Designing a nanobody against a PapB/FocB family regulator

An aspartate sits in a short loop between two helices, offering a negative charge just two positions from a positively charged arginine. That loop and its flanking helices form the site considered here, on a PapB/FocB family fimbrial expression transcriptional regulator from Shewanella sp. Actino-trap-3. The binder is a nanobody of 117 residues. Every structure and outcome below is a computed prediction, and none is a laboratory measurement.

Target sequence, possibly one domain of the protein: MNYLIQGGEPAERLQLLLQLTRIDSVEVIEALRSHYIYGLSKGNAAAVNCIEKSNLTRAIQRINEVAEVIEKVKALDWNKFGYKFEPREVA

Starting nanobody: QVQLVESGGGLVQAGGSLRLSCAASGISLSVFNLAWYRQDPGKQRALVARILVLGGTTYDDSVKGRFTISRDNAKNTVHLQMNSLKPEDTAVYYCNAEKGLISLEYWGQGTQVTVSS

Structure prediction before any mutation:
């Protein structure tokens, strides 16, 4: 499951999600922004920010874990009020 | 290692102004709520001003309209503009960066502000 969209995330959403993680490195945060806000591939986002792709992959996993919990709570509220969450597949 | 370093304190006459600055290294302030606290001798630190990740601000009633907190994520800094200073503003001021929901916070070493009548 993937709860964030490459190149499609509002900066505000990413900032709020990061508050629920221990991620605070300048380089990792910029790599996440490069990938999710500006749309670079994981490999390119890691390379331009001088981190290993594996470090970015681990950060992506952490932020998706937070987003999953948030989306599941929203889905319970939607079931009560007529909404339905549908997770999106990663390409 | 994480370091927050305050600057801009000093001695100023009542009615004057100071601008406190806090620069961070080892972390990106962009993902933290940021704050200035003050400490009087023998007392606990008290909140003066806070700025949230998305820009919302909160002030202690005693400083509203006189102090302004701002953040500059590009320079990795937070500032406190202190105008119309009063002798009761005399204290050590501390920079704070926090993610309160996960109990993560960092403090600076403090900078002295002294306002003479």
């Amino acid at each position: 499951m993937n709860y964030l969209i490459q190149g499609g995330e509002p900066a505000e959403r990413l900032q709020l999600l990061l508050q629920l993680t221990r991620i605070d490195s300048v380089e990792v945060i910029e790599a996440l922004r490069s990938h999710y806000i500006y749309g670079l591939s994981k490999g390119n986002a890691a390379a331009v920010n001088c981190i290993e792709k594996s470090n970015l992959t681990r950060a992506i996993q952490r932020i998706n874990e937070v987003a999953e919990v948030i989306e599941k709570v929203k889905a319970l509220d939607w079931n009560k009020f007529g909404y339905k969450f549908e997770p999106r597949e990663v390409a | 290692q994480v370091q927050l370093v305050e600057s801009g304190g000093g001695l100023v006459q009542a009615g004057g102004s100071l601008r406190l600055s806090c620069a961070a290294s080892g972390i990106s302030l962009s993902v933290f709520n940021l704050a200035w606290y003050r400490q009087d001798p023998g007392k606990q630190r008290a909140l003066v001003a806070r700025i949230l990740v998305l820009g919302g601000t909160t002030y202690d009633d005693s400083v509203k309209g006189r102090f302004t907190i701002s953040r500059d994520n590009a320079k990795n800094t937070v500032h406190l503009q202190m105008n119309s200073l009063k002798p009761e503003d005399t204290a050590v001021y501390y920079c704070n960066a926090e993610k309160g929901l996960i109990s993560l916070e960092y403090w600076g070493q403090g900078t002295q502000v002294t306002v003479s009548s």

Residues are numbered sequentially along each chain, without an antibody numbering scheme. On the target, the aspartate is Asp24, and its loop runs from Thr21 to Ser25. The helix before it supplies Glu12, Gln15, Leu16, Leu18, Gln19 and Leu20, and the helix after it supplies Val26 and Ile29. The nanobody meets this surface with its three binding loops, CDR1, CDR2 and CDR3. Every mutation is in the nanobody, and each variant is built on and compared with the working design, meaning the best one so far.

1. Variant p.Glu98Gly gives parity in predicted affinity. Glu98, in CDR3, only grazes the target's Gln19, and glycine does the same, while the nanobody's Leu104 picks up packing against the target's Arg22. The glutamate side chain seems to contribute little, and the extra packing brings no evident benefit. The starting nanobody remains the working design.

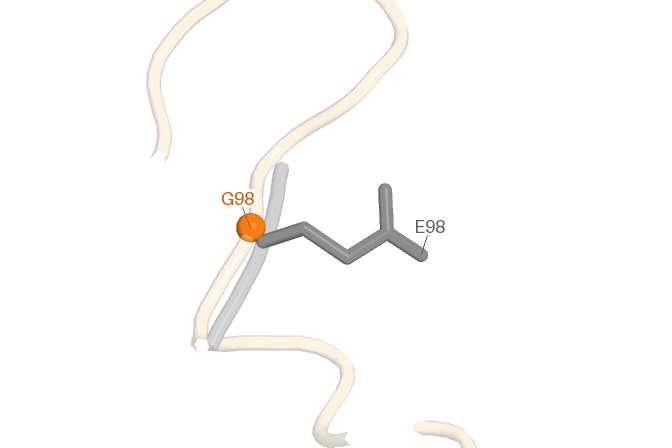
The p.Glu98Gly site, with the old side chain in gray and the new residue in orange; target residues are blue in close-ups, though none is near enough to appear here. Here and below, any dashes link polar atoms that lie close in one sampled model; the description keeps to bonds found in a majority of the models.

2. The call on p.Leu54Ser is a predicted loss of affinity. Leu54, in CDR2, lies against Glu12, Gln15 and Leu16 on the target's helix. With serine, the complex has no reliable modelled arrangement, so new contacts cannot be read. A small polar group probably cannot cover Leu16 and the nonpolar stems of its neighbours as leucine does. Leu54 stays.

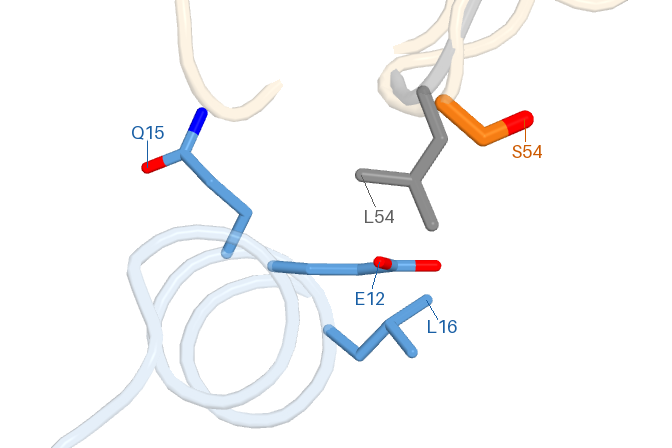
The p.Leu54Ser variant laid onto the earlier design's pose, beside target Glu12, Gln15 and Leu16.

3. The predicted affinity of p.Leu54Gly, set against the working design, comes out behind. Glycine removes the side chain that rests on that same helical patch, and again the nanobody cannot be placed with confidence. Since serine and glycine both fall short, the likely common cause is the missing hydrophobic bulk. This mutation is dropped too.

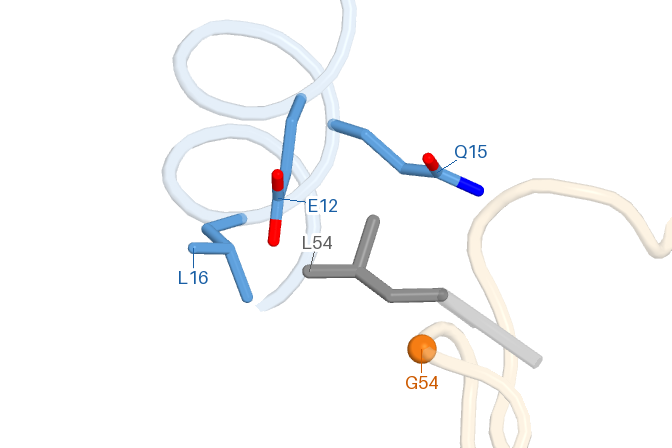
The p.Leu54Gly mutation with target Glu12, Gln15 and Leu16.

4. Variant p.Tyr106Arg leaves predicted affinity about level. Tyr106, in CDR3, merely brushes the target's Asp24, whereas arginine forms a salt bridge with it. Opposite charges look attractive, but pairing them costs some of their contact with water and restricts a flexible side chain, which may cancel the benefit here. Tyr106 is retained.

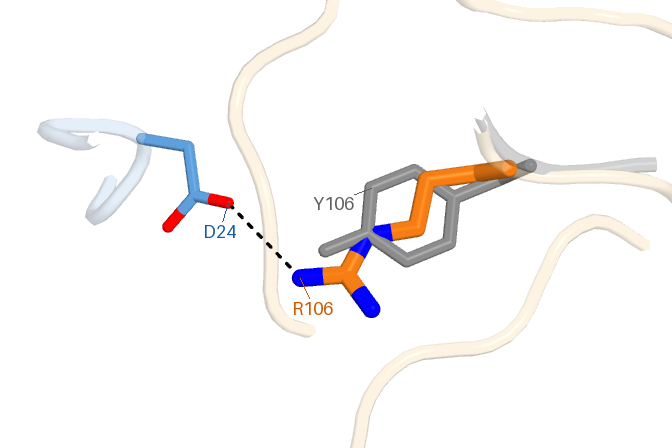
The p.Tyr106Arg mutation with target Asp24.

5. The call on p.Ile102Leu is no real change in predicted affinity. Ile102, in CDR3, packs against the target's Leu20 and Arg22. Leucine keeps that packing, extends it to Thr21 and adds a backbone hydrogen bond to Arg22. Elsewhere, the nanobody's Ser30 loses its backbone hydrogen bond to target Gln15, and its Leu101 comes away from target Leu20. The gains and losses plausibly offset each other, and Ile102 stays.

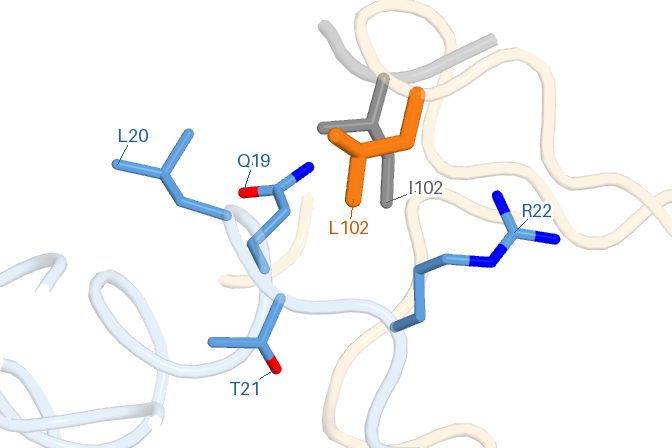
The p.Ile102Leu mutation with target Gln19, Leu20, Thr21 and Arg22.

6. The modelled affinity of p.Leu104Gly comes out even with the working design. Leu104, in CDR3, has only glancing contact with the target's Arg22 and Asp24, and glycine makes no consistent contact. The nanobody's Leu101 also loses its packing on target Leu20. Neither leucine contact appears to bear much load in this design, and the mutation is not kept.

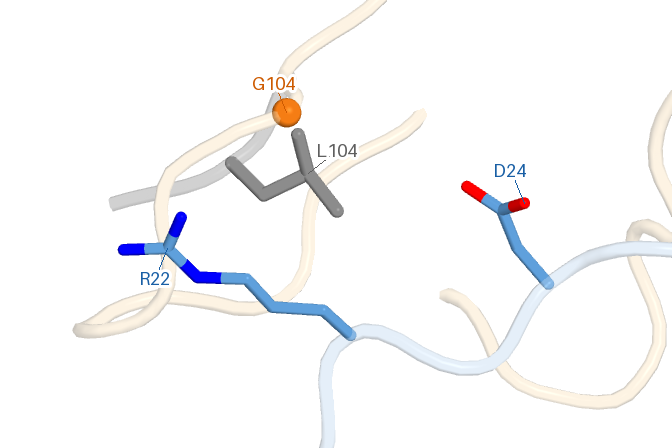
The p.Leu104Gly mutation with target Arg22 and Asp24.

7. Variant p.Lys99Gly brings a large loss in predicted affinity. Lys99, in CDR3, packs along the target's Gln19 and hydrogen-bonds to the backbone of Leu18, Thr21 and Ile23, where the helix gives way to the loop. Helix ends of this kind expose carbonyl oxygens, which suit a positively charged amine. Glycine offers nothing to them, and no dependable binding arrangement emerges. The lysine looks like an anchor, and it stays.

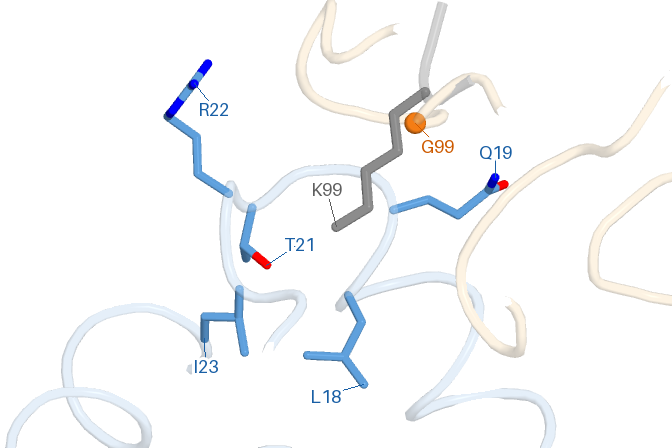
The p.Lys99Gly variant laid onto the earlier design's pose, with target Leu18, Gln19, Thr21, Arg22 and Ile23.

8. The call on p.Lys99His is a steep drop in predicted affinity. The nanobody's position on the target again becomes uncertain. Histidine can donate hydrogen bonds, but it is shorter and stiffer than lysine, and mostly uncharged at neutral pH. Together with the glycine result, this suggests that the target backbone around Leu18, Thr21 and Ile23 needs lysine's reach and charged tip. The working design is unchanged.

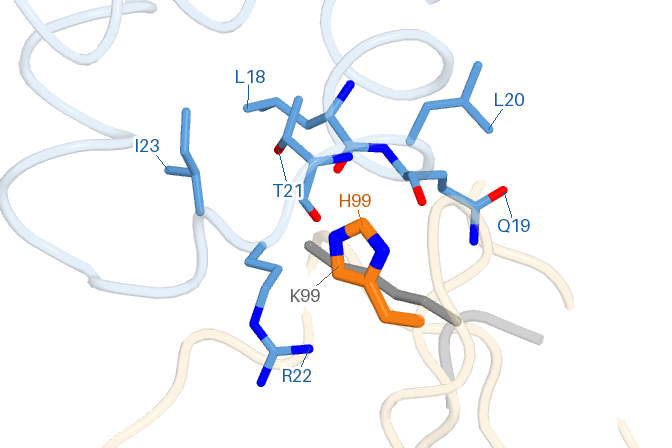
The p.Lys99His variant laid onto the earlier design's pose, with target Leu18 through Ile23.

9. The computed affinity of p.Phe32Leu falls behind that of the working design. Phe32, in CDR1, packs against the target's Asp24, and the leucine variant yields no trustworthy complex. Leucine is hydrophobic but lacks the broad, flat ring, which may both fit against the target loop and support the shape of CDR1. Phe32 is kept.

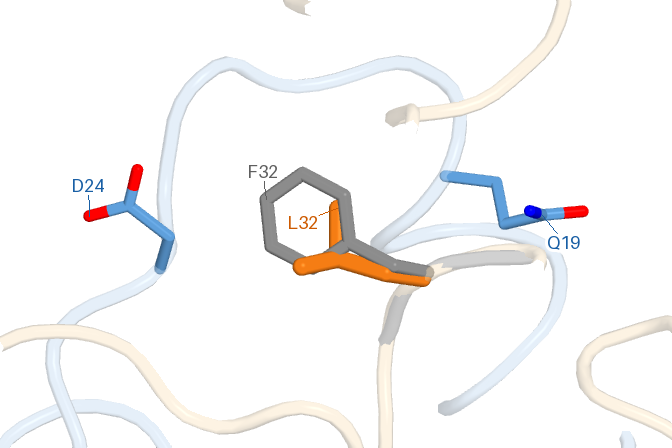
The p.Phe32Leu variant laid onto the earlier design's pose, near target Gln19 and Asp24.

10. Variant p.Ile102Asp shows a loss in predicted affinity. The isoleucine's packing on target Leu20 and Arg22 gives way to a complex too uncertain to interpret. Aspartate might seem a natural partner for Arg22, but the position also covers the nonpolar Leu20. Because leucine is tolerated here, a hydrophobic surface probably matters more than a complementary charge. The mutation is discarded.

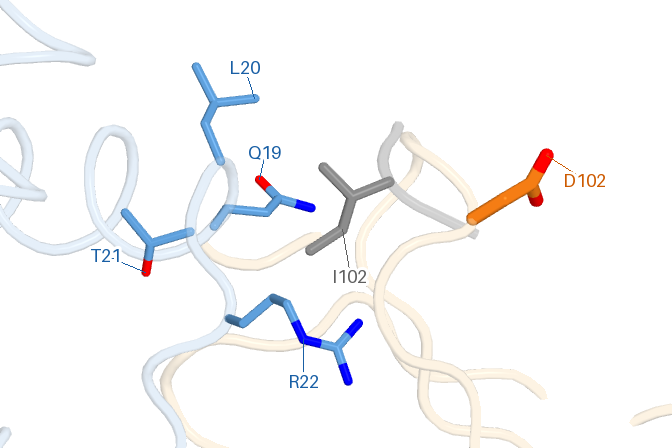
The p.Ile102Asp mutation with target Gln19, Leu20, Thr21 and Arg22.

11. The call on p.Phe32Met is lower predicted affinity. Methionine is longer and more adaptable than leucine, yet it too leaves the nanobody without a convincing placement once the ring against target Asp24 is gone. Both results suggest that hydrophobicity alone is insufficient and that the aromatic shape matters. The starting nanobody is still the working design.

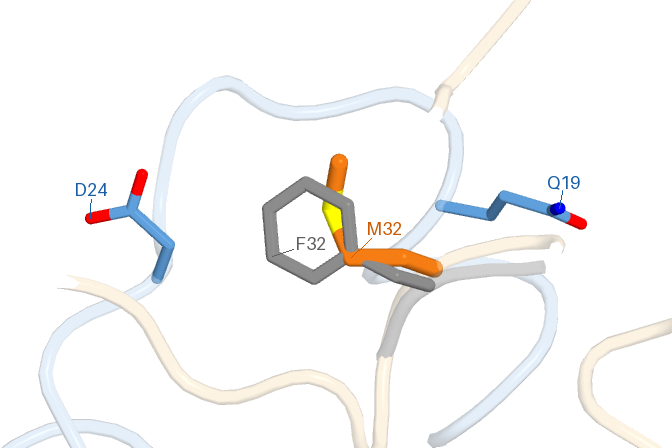
The p.Phe32Met mutation near target Gln19 and Asp24.

12. The predicted affinity of p.Gly26Arg, set against the working design, comes out far ahead. The nanobody's Gly26, in CDR1, has no stable target contact. As arginine, it forms a backbone-to-backbone hydrogen bond with the target's Val26, close to the existing one between nanobody Ser28 and target Asp24. The nanobody's Leu104 also packs on target Arg22, although that contact brings no gain in variant 1. Replacing a flexible glycine may steady the main chain for pairing with the target; the contacts show no specific role for arginine's charge. This variant becomes the working design.

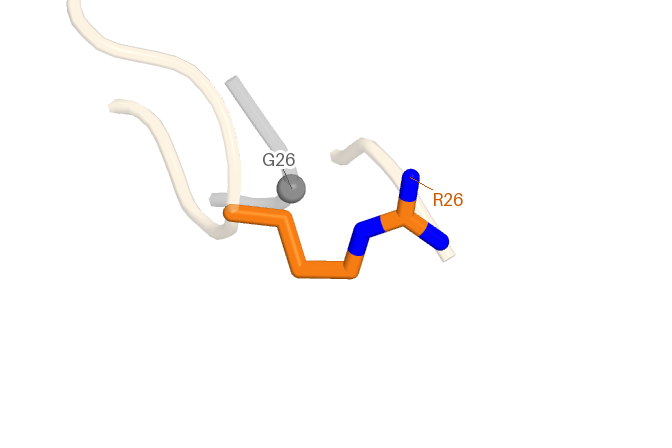
The p.Gly26Arg site, with no target residue near enough to be drawn.

13. Variant p.Asn33Asp delivers a gain in predicted affinity. This CDR1 residue hydrogen-bonds to the target's Gln19 both before and after, so the contacts alone do not explain the improvement. One possibility is that a charged carboxylate accepts the bond more strongly than a neutral amide of almost the same shape. Asp33 joins Arg26 in the working design.

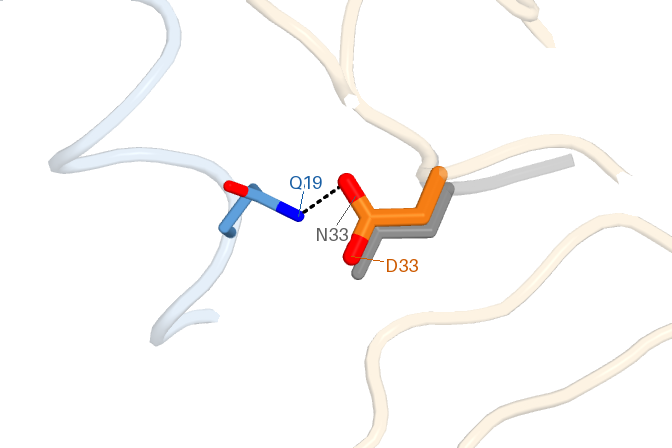
The p.Asn33Asp mutation with target Gln19.

14. The call on p.Leu104Arg is higher predicted affinity. In the current working design, Leu104 packs on the target's Arg22. Arginine keeps that contact and adds both packing and a salt bridge with Asp24, while the nanobody's Lys99 gains its own salt bridge to Asp24. These additions apparently outweigh the repulsion from the nearby positive charge of Arg22. Variant 4 shows that a bridge to Asp24 is not always enough, so the accompanying packing and the Lys99 contact may matter. Arg104 is carried forward.

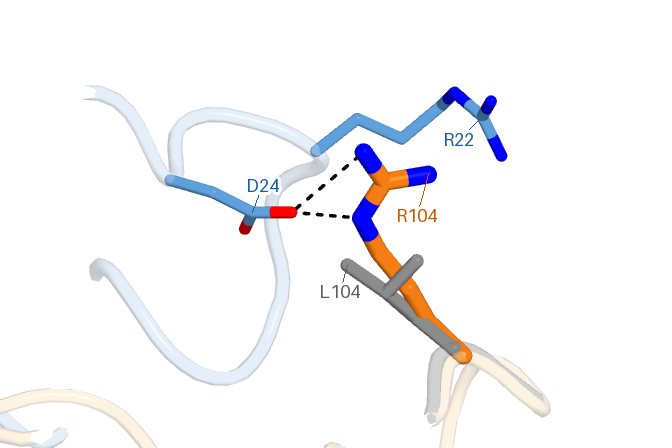
The p.Leu104Arg mutation with target Arg22 and Asp24.

15. The modelled affinity of p.Ile102Tyr comes out far behind the working design. By now Ile102 packs on the target's Leu20, Thr21 and Arg22. Tyrosine preserves this and adds hydrogen bonds to the backbone of target Leu20 and to target Arg62. However, the nanobody's Arg104 loses its packing on Arg22 and Asp24. The larger ring may shift CDR3 out of its best fit, though the contacts only partly account for so large a drop. Ile102 stays.

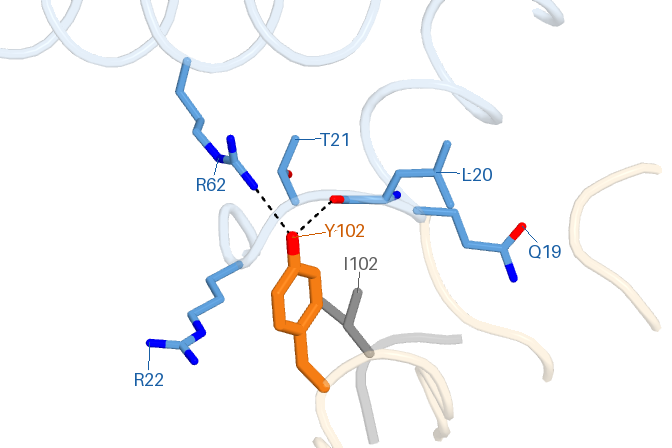
The p.Ile102Tyr mutation with target Gln19, Leu20, Thr21, Arg22 and Arg62.

16. Variant p.Ser28Asn ends at parity in predicted affinity. Ser28, in CDR1, pairs its backbone with that of target Asp24 and packs on target Val26. Asparagine does both and also reaches target Ile29. The hydrogen bond belongs to the main chain, which probably explains why either small polar residue serves. Ser28 is retained.

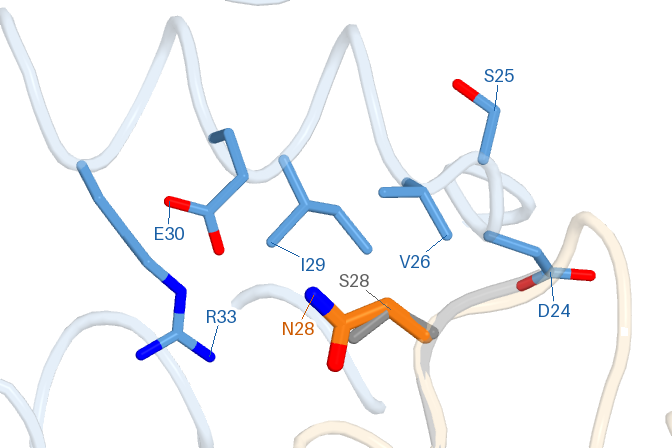
The p.Ser28Asn mutation with target Asp24, Ser25, Val26, Ile29, Glu30 and Arg33.

The best design overall is variant 14, which carries p.Gly26Arg, p.Asn33Asp and p.Leu104Arg. Its predicted affinity is far better than that of the starting nanobody, and its interface is modelled with confidence.

Final nanobody: QVQLVESGGGLVQAGGSLRLSCAASRISLSVFDLAWYRQDPGKQRALVARILVLGGTTYDDSVKGRFTISRDNAKNTVHLQMNSLKPEDTAVYYCNAEKGLISREYWGQGTQVTVSS

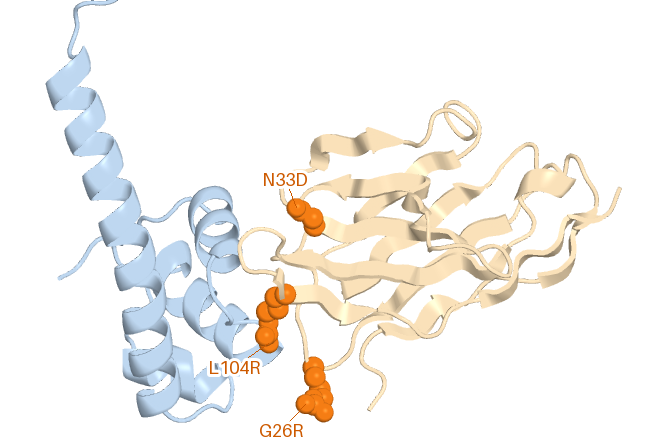
The whole final complex, with the target in pale blue, the nanobody in pale orange and the side chains that differ from the start as orange spheres.

For this target, the predictions favor a binder that grips the helix end and the loop around Asp24. The nanobody's Lys99 is central, with a long, positively charged side chain reaching the target backbone at Leu18, Thr21 and Ile23. Target Asp24 is best met by an aromatic Phe32 and an Arg104 that both packs and pairs charges, with Tyr106 adding a hydrogen bond in the final model. In CDR1, the predictions favor main-chain pairing with target Val26 and Asp24, through Arg26 and a small polar residue at 28, along with Asp33 facing target Gln19.

The target's nonpolar patches appear to want aliphatic partners: nanobody Leu54 against Glu12 and Leu16, and isoleucine or leucine at 102 against Leu20 and the loop. Nanobody Val31, Val53 and Leu101 add packing but are not themselves varied. The predictions argue against shrinking position 54, replacing Lys99 with glycine or histidine, removing the ring at 32, or putting an acid or a bulky aromatic at 102. They favor a new contact only when the surrounding fit survives it.